A surface rich in glycine poses an awkward chemical problem, because much of what it offers a binder is bare backbone. The site considered here, on a thioesterase from Planctomycetia, combines such a stretch with aliphatic side chains and charges of both signs, spread over strands, loops and a helix. The binder is an antibody Fv. All structures and outcomes below are computed predictions, untested by experiment.

Target sequence: MGFEVDAGGIGEARVSLNCGSHLHNPMQRVHGGAIAALADAAMGIAFGRTLLDNEDFSTIEMKVNYLRPVKDGVITAEASVLERGLRIGFVECTIRNAKGKRVATGTCTCTVISN

Starting design: VH: DVQLQESGPSLVKPSQTLSLTCSVTGDSISSRFWSWIRKFPGNRLEYMGYVFNEEFPRYNPSLKSRISITRDTSKNQYYLDLNSVTTEDTATYYCANGNPDYWGQGTLVTVSA VL: DIVLTQSPATLSVTPGNSVSLSCRASQSIGKFLHWYQQKSHESPRLLIKYTSESVSGIPSRFSGSGSGTDFTLSINSVETEDFGMYFCQQSQSKIATFGGGTKLEIK

The predicted pose of the binder on its target:
């Protein structure tokens, strides 16, 4: 998919995608699936960096709100872990275009799997 | 504007437990990752570990059975306990956020008989 | 463990000249390399994050480059306030590690 991890830390991630025609739907706009995949990647990396050595995770639910169409150019997802409980995590994400305009928001619920 | 300040003893005897407090102002500690980092004589830095909430500390494997990092959200403080110290634990101890871009001023702790 | 090797250990420079400091990682760390400055009796100060990203309040004469295993901090036109210790730090692993440092001193 061409995601680039620009930044990451404990409970945080920034991931970008350079959008072009290879990601377009028939209306020559970036597919919502690609935007959702970017959100999922950013939120997953942010949450994954909170795991202990004996832990893994799965995403239970993800919601994406599509706020602006994307034609081309770089979009950047910034994700932050909002809650990290023993079994359940909650992560948020905002995706912006190169002008800083919000093109999508996302949230997810993650479950912690102990090994 | 986040500020961190270390406090605790400046001298500890070998085999005792080193206990330090980090007081945080300008932010709540309940939703962030907070760390301890130390600098040895000779300028070597060691990331000791971090805590997010009471159940999820992560420790440097070199310290694992000796270190405990805990917090008290009602006081907006977090703590370092390092057990069974030796003279090799003499260092300047810093508190910092987990992705350490702001640091306390540091406190020198000497371990000596 | 990911080991960071900084070179040279000491770098003597006349103010006004430019220098480059090296940090080498024992395995690939992508872009997850950060640079700190520490002057005597001060806390470390973040200069560059994620290899090349600028940090607010840091003079533009500081810049970073590299990827994978080889990283460079560049200081264009060194000023007298720049003398001190410089450390690299990796964040690829969940427990960070630091390089051994480079001392920048007046020639």
């Amino acid at each position: 998919m061409g995601f680039e991890v620009d930044a990451g830390g404990i409970g945080e991630a920034r991931v970008s995608l350079n959008c072009g025609s290879h990601l377009h739907n028939p209306m020559q706009r970036v597919h919502g699936g690609a935007i959702a995949a970017l959100a999922d990647a950013a939120m997953g990396i942010a949450f994954g960096r909170t795991l202990l050595d004996n832990e893994d995770f799965s995403t239970i639910e993800m919601k994406v709100n599509y706020l602006r169409p994307v034609k081309d150019g770089v979009i950047t997802a910034e994700a932050s872990v909002l809650e990290r409980g023993l079994r359940i995590g909650f992560v948020e994400c905002t995706i912006r275009n190169a002008k800083g305009k919000r093109v999508a928001t996302g949230t997810c619920t993650c479950t912690v799997i102990s090994n | 504007d986040v500020q961190l300040q270390e406090s605790g003893p400046s001298l500890v005897k070998p085999s005792q437990t080193l206990s330090l407090t980090c007081s945080v102002t300008g932010d709540s500690i309940s939703s962030r990752f907070w760390s301890w980092i130390r600098k040895f004589p000779g300028n070597r830095l060691e990331y000791m570990g971090y805590v997010f909430n009471e159940e999820f500390p992560r420790y440097n494997p070199s310290l694992k059975s000796r270190i405990s990092i805990t917090r008290d959200t009602s006081k907006n403080q977090y703590y370092l306990d390092l057990n069974s110290v030796t003279t090799e634990d003499t260092a300047t101890y810093y508190c910092a956020n987990g992705n350490p871009d702001y640091w306390g001023q540091g406190t020198l702790v000497t371990v000596s008989a | 463990d990911i080991v960071l090797t900084q070179s040279p250990a000491t770098l003597s420079v006349t103010p006004g000249n430019s220098v480059s400091l090296s940090c080498r990682a024992s395995q690939s760390i992508g872009k997850f390399l950060h640079w700190y400055q520490q002057k005597s009796h001060e806390s470390p100060r973040l200069l560059i994050k994620y290899t090349s990203e600028s940090v607010s309040g840091i003079p533009s004469r500081f810049s970073g480059s590299g990827s994978g295993t080889d990283f460079t901090l560049s200081i264009n036109s060194v000023e007298t306030e720049d003398f001190g210790m410089y450390f690299c730090q990796q964040s690829q692993s969940k427990i960070a590690t630091f390089g051994g440092g480079t001392k920048l001193e007046i020639k």

Binder residues carry H: for the heavy chain or L: for the light chain, and target residues have no prefix. Numbering is sequential along each chain. Each step modifies the running best, initially the starting design, and is compared with it.

The first step combines H:Y50N with L:Y50F and comes out far behind in the prediction. In the starting design, H:Y50 rests against I10, while L:Y50 covers A7 and G8 and hydrogen-bonds to the G8 backbone. One swap removes a ring and the other a hydroxyl. Either loss could matter, but the variant has no reliable modelled pose to distinguish them.

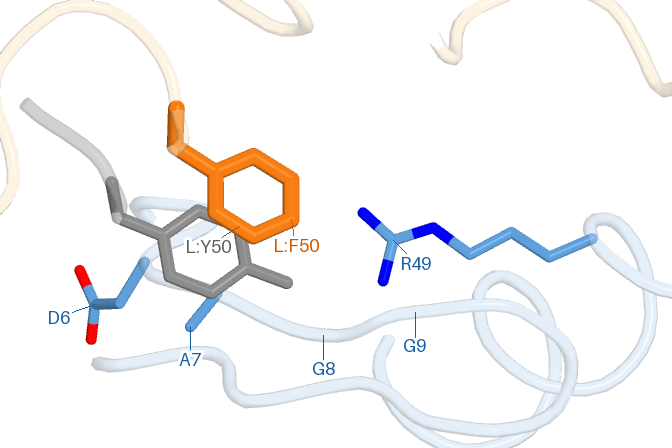
L:Y50F near A7, G8 and G9, with the old side chain in gray, the new one in orange and target residues in blue. Here and below, any dashes link polar atoms that lie close in one sampled model; the text goes by what most predictions agree on, which may be fewer bonds.

With H:F56A and H:R58K, predicted affinity is much lower. These CDR-H2 positions had supplied a ring against R84 and an arginine touching L52 and bonding to the L51 backbone. The model cannot place the variant with confidence, though alanine would presumably leave R84 less covered.

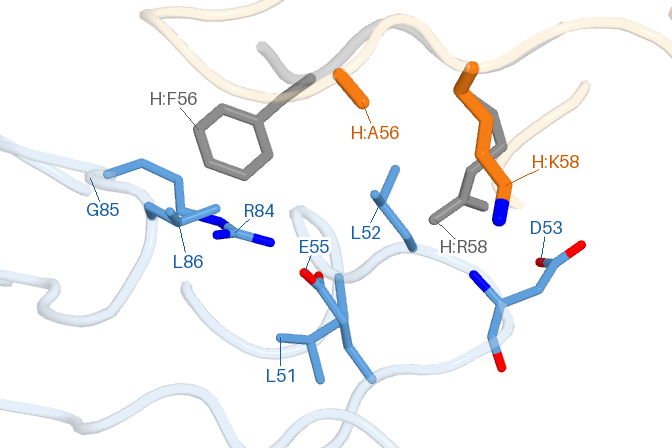
H:F56A and H:R58K laid onto the earlier pose, near L51, L52 and R84.

Pairing H:F33Y with L:S91K decreases predicted affinity sharply. H:F33 had nestled against I10, G11 and T50, and the backbone of L:S91 had bonded to R49. No dependable pose emerges. The added hydroxyl may fit poorly among those neighbours, or the lysine may be unwelcome near the positive R49.

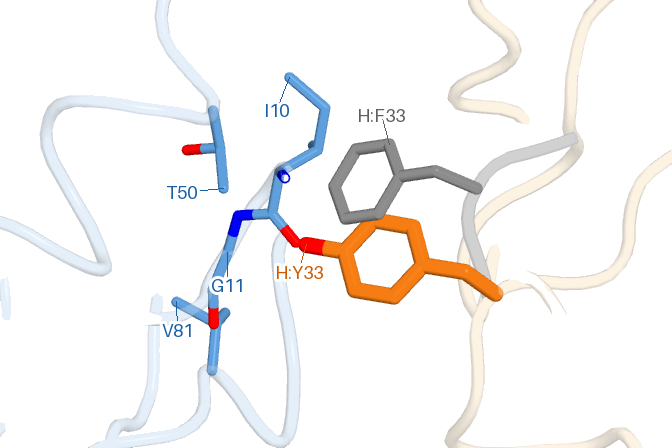
H:F33Y beside I10, G11, T50 and V81.

H:F52D together with H:G98H also comes out far behind in the prediction, with its placement uncertain. Aspartate replaces a ring lying against R84, and histidine adds bulk where glycine only grazed I10. Crowding in CDR-H3 is plausible, and any attraction between aspartate and R84 fails to rescue the pair.

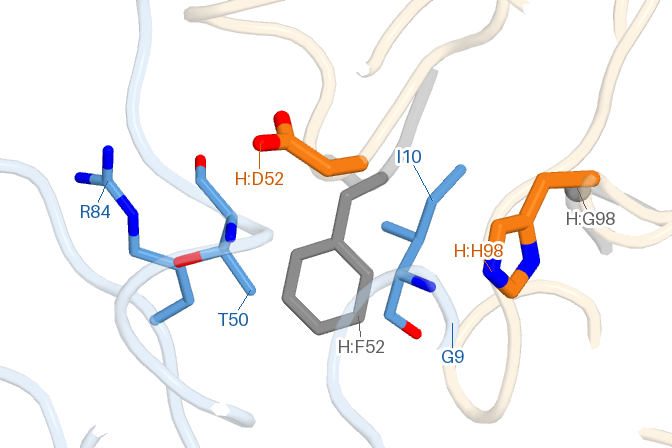
H:F52D and H:G98H laid onto the earlier pose, near I10 and R84.

The next step makes H:F52Q and H:P57Q, and predicted affinity increases. Where phenylalanine simply leaned on R84, H:Q52 contacts E83 and R84 and hydrogen-bonds to the backbone of L82 and R84. H:Q57 merely brushes L52, which proline did not steadily reach. Nearby, H:F33 picks up V81, H:N53 bonds to E83, and H:E55 bonds to the L86 backbone. A neutral polar side chain seems suited to this strand's exposed backbone, although neither swap is tested alone. Both enter the running best.

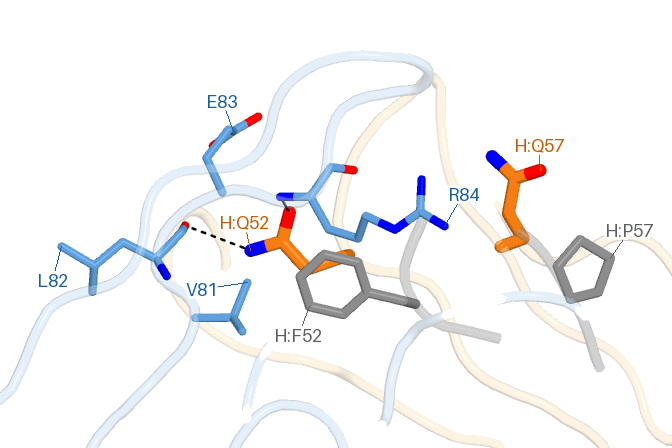
H:F52Q and H:P57Q, with the target strand from V81 to R84.

Predicted affinity is far lower for H:F33T, H:F56W and L:Y50H together. The swaps shrink the side chain against I10, G11, T50 and V81, enlarge the one among T50, L52 and R84, and shorten the reach toward the G8 backbone. Without a trustworthy pose, their effects cannot be separated.

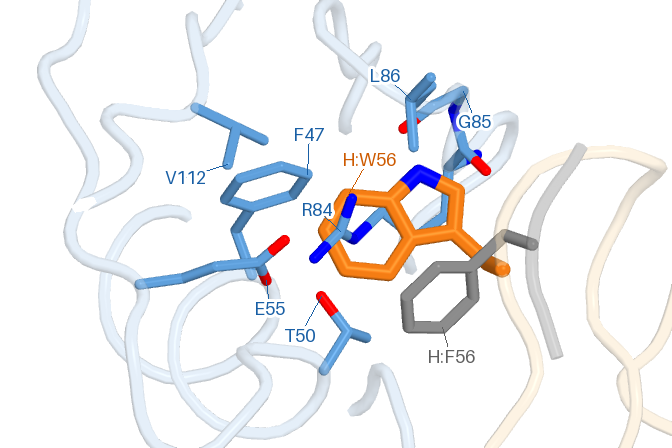
H:F56W laid onto the earlier pose, near T50, R84 and L86.

A design carrying H:R58E and L:S91N comes out ahead in the prediction. H:E58 still touches L52 but lacks the arginine's bond to the L51 backbone, and L:N91 skims G8 and G9 without the former backbone bond to R49. L:K94 gains contact with I10, while the bonds from H:E55 to L86 and H:N99 to E12 disappear. These contacts do not explain the improvement, though a negative charge might suit a site containing R49 and R84. Both swaps are carried forward.

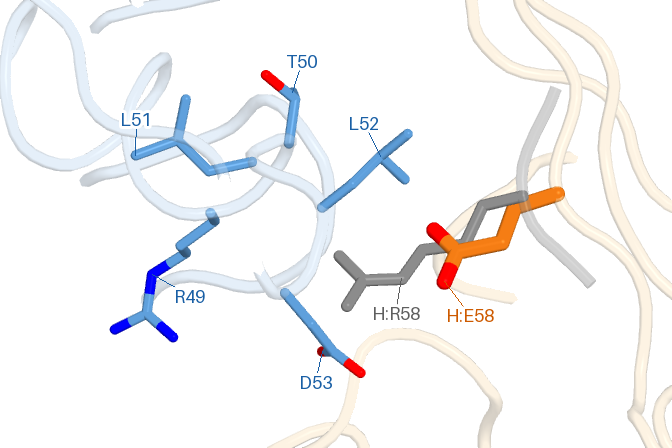
H:R58E beside the target segment from R49 to D53.

H:Q52H with H:F56H leaves predicted affinity essentially unchanged. H:H52 keeps the contacts with E83 and R84 and the R84 backbone bond, but loses the bond to L82. H:H56 gives up L52, stays against T50 and R84, and bonds to the T50 backbone. Elsewhere, H:E55 regains its L86 bond, and the backbones of L:N91 and L:Q92 bond to R49. Gains and losses may cancel, and the running best stays as it is.

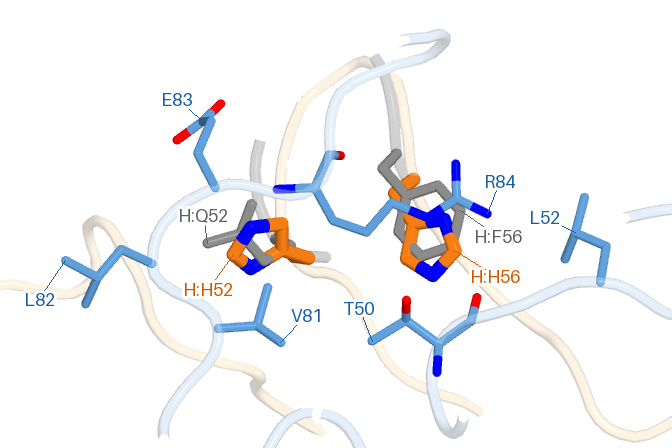
H:Q52H and H:F56H among T50, L52, L82, E83 and R84.

When H:Q52H is joined instead by H:S31Y and L:I29V, predicted affinity is higher. H:Y31 extends the serine's contact with L82 to E83, and H:H52 preserves both of glutamine's backbone bonds. Light-chain position 29 has no steady target contact before or after. H:N99 recovers its bond to E12, and L:N91 and L:Q92 form backbone bonds to R49, while L:K31 loses one to the D6 backbone. The benefit may be spread across the interface, and all three swaps are kept.

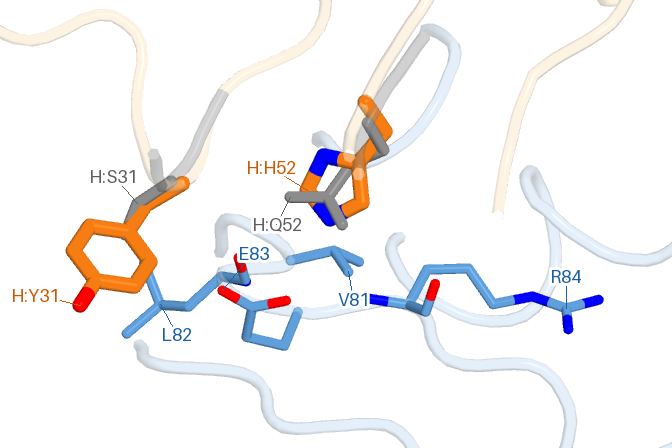
H:Q52H and H:S31Y along V81, L82, E83 and R84.

Introducing H:F33L, H:Y50F and L:F32M lowers predicted affinity. H:L33 retains only I10 from the ring's former partners, and H:F50 meets I10 as tyrosine did. L:M32 only grazes A7, G8 and R49, whereas phenylalanine lay against A7 and G8. H:E55 gains G85, but H:F56 and H:E58 lose L52, and L:N91 loses its R49 bond. Flat rings probably cover these glycine-containing patches better than aliphatic chains do.

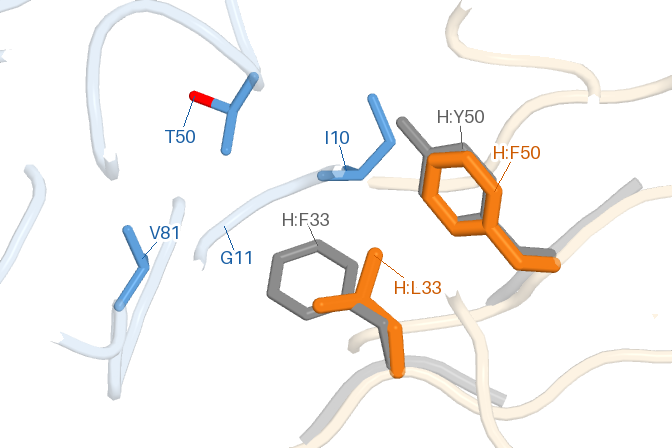
H:F33L and H:Y50F, with I10, G11, T50 and V81.

The combination of L:F32K and L:N91T falls far behind in the prediction and yields no credible pose. It replaces the ring over A7 and G8 with a flexible cation. It also removes an asparagine that, in the running best, bonds to the G8 backbone and, through its own backbone, to R49. Both swaps could undermine recognition of the same short stretch.

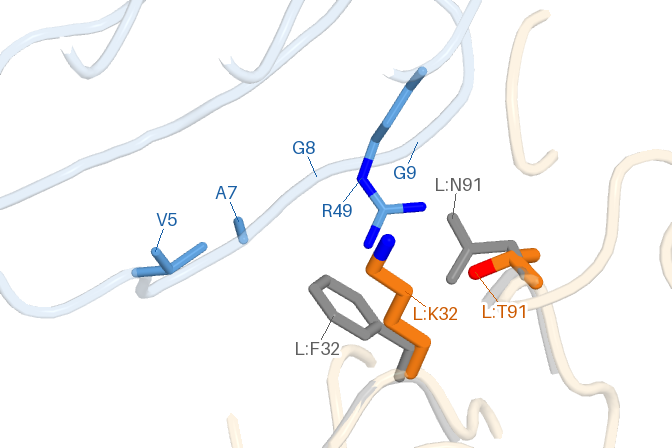
L:F32K and L:N91T laid onto the earlier pose, near A7, G8 and R49.

After L:K31E, L:Y50N and L:N91I, predicted affinity decreases steeply. L:K31 had formed a salt bridge with E4, bonded to the V5 backbone and touched D6. The glutamate makes no steady contact, as might be expected beside two acids. L:N50 likewise loses hold of A7 and G8, and L:I91 touches G8 with neither of the asparagine's hydrogen bonds.

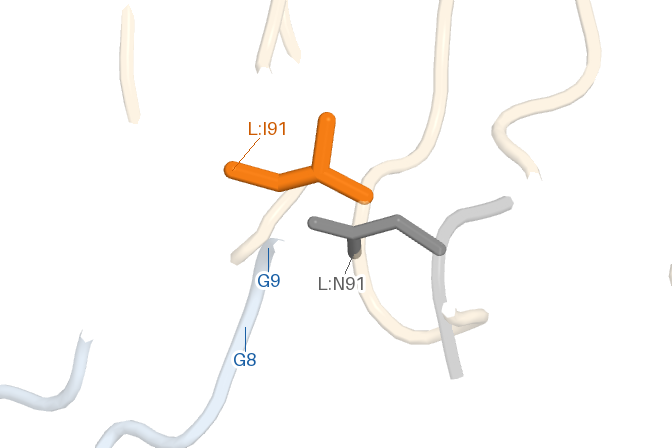
L:N91I next to G8 and G9.

H:E55S and L:Y50R come out behind in the prediction. Serine abandons the contact with L86. Arginine gains a salt bridge with D6, but leaves A7 and G8 and sits close to the like charge of R14. H:N99 also loses G9 and its bond to the I10 backbone, and L:K31 loses D6. The new ion pair apparently cannot make up for these costs.

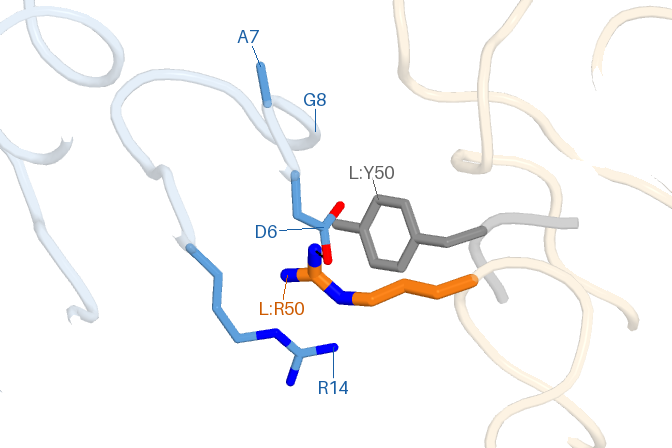
L:Y50R with D6, A7, G8 and R14.

Predicted affinity holds about level with H:Y31S and H:E55D, so neither is adopted. The restored serine loses E83 but still touches L82 and bonds to its backbone, while aspartate keeps the contact with L86. This suggests that the tyrosine is dispensable, at least alongside the shorter acid.

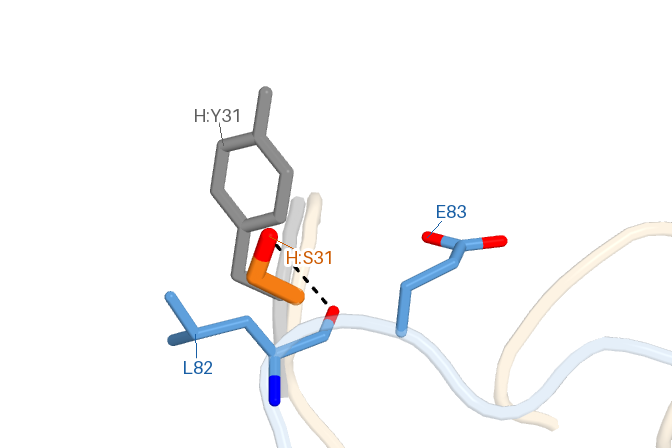
H:Y31S beside L82 and E83.

With L:K31N and L:K94F, predicted affinity decreases. L:N31 bonds to the D6 backbone but forfeits the E4 salt bridge and the V5 bond. L:K94 had lain along I10 and T50 and bonded to the L51 backbone, whereas phenylalanine scarcely reaches I10. H:N99 also loses G9. Each lysine seems useful for its combination of length and a charged, hydrogen-bonding tip.

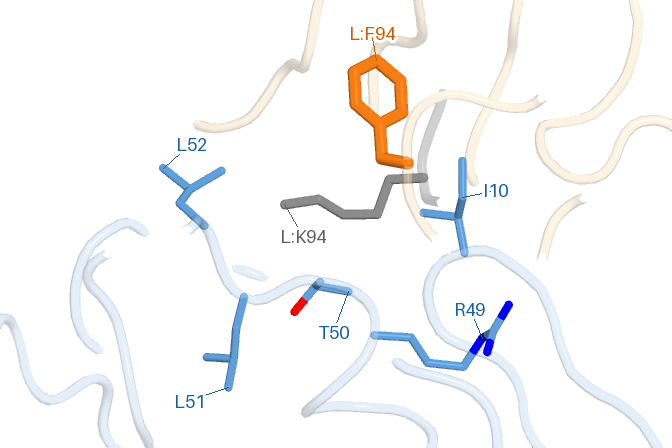
L:K94F near I10, T50 and L51.

The best design overall is the one from the ninth step, carrying H:S31Y, H:F52H, H:P57Q, H:R58E, L:I29V and L:S91N. Its interface is confidently modelled, and its predicted affinity is much higher than that of the start.

Final design: VH: DVQLQESGPSLVKPSQTLSLTCSVTGDSISYRFWSWIRKFPGNRLEYMGYVHNEEFQEYNPSLKSRISITRDTSKNQYYLDLNSVTTEDTATYYCANGNPDYWGQGTLVTVSA VL: DIVLTQSPATLSVTPGNSVSLSCRASQSVGKFLHWYQQKSHESPRLLIKYTSESVSGIPSRFSGSGSGTDFTLSINSVETEDFGMYFCQQNQSKIATFGGGTKLEIK

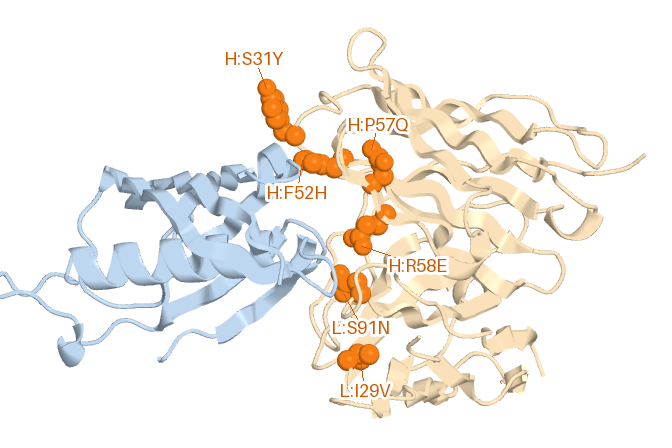
The final complex, with the target in pale blue, the binder in pale orange and side chains that differ from the start as orange spheres.

Because the swaps come in groups, preferences at single positions remain inferences. The predictions favor aromatic cover over the glycine-rich stretch: L:F32 and L:Y50 on A7 and G8, and H:F33 and H:Y50 around I10. For exposed backbone they favor neutral hydrogen-bonding side chains, with glutamine or histidine at heavy position 52 facing L82 and R84, and asparagine at light position 91 facing G8. H:N53, H:N99 and the salt bridge from L:E53 to R14 persist in the best design but are never varied.

They also favor L:K31 beside E4, L:K94 reaching the L51 backbone, H:E58 beside L52, an acid at heavy position 55, and a phenylalanine or histidine ring at heavy position 56. Heavy position 31 appears to accept serine or tyrosine. The changes to avoid, on these predictions, are replacing H:F33, L:F32 or L:Y50, adding bulk at H:G98, and placing like charges together near E4 or R14.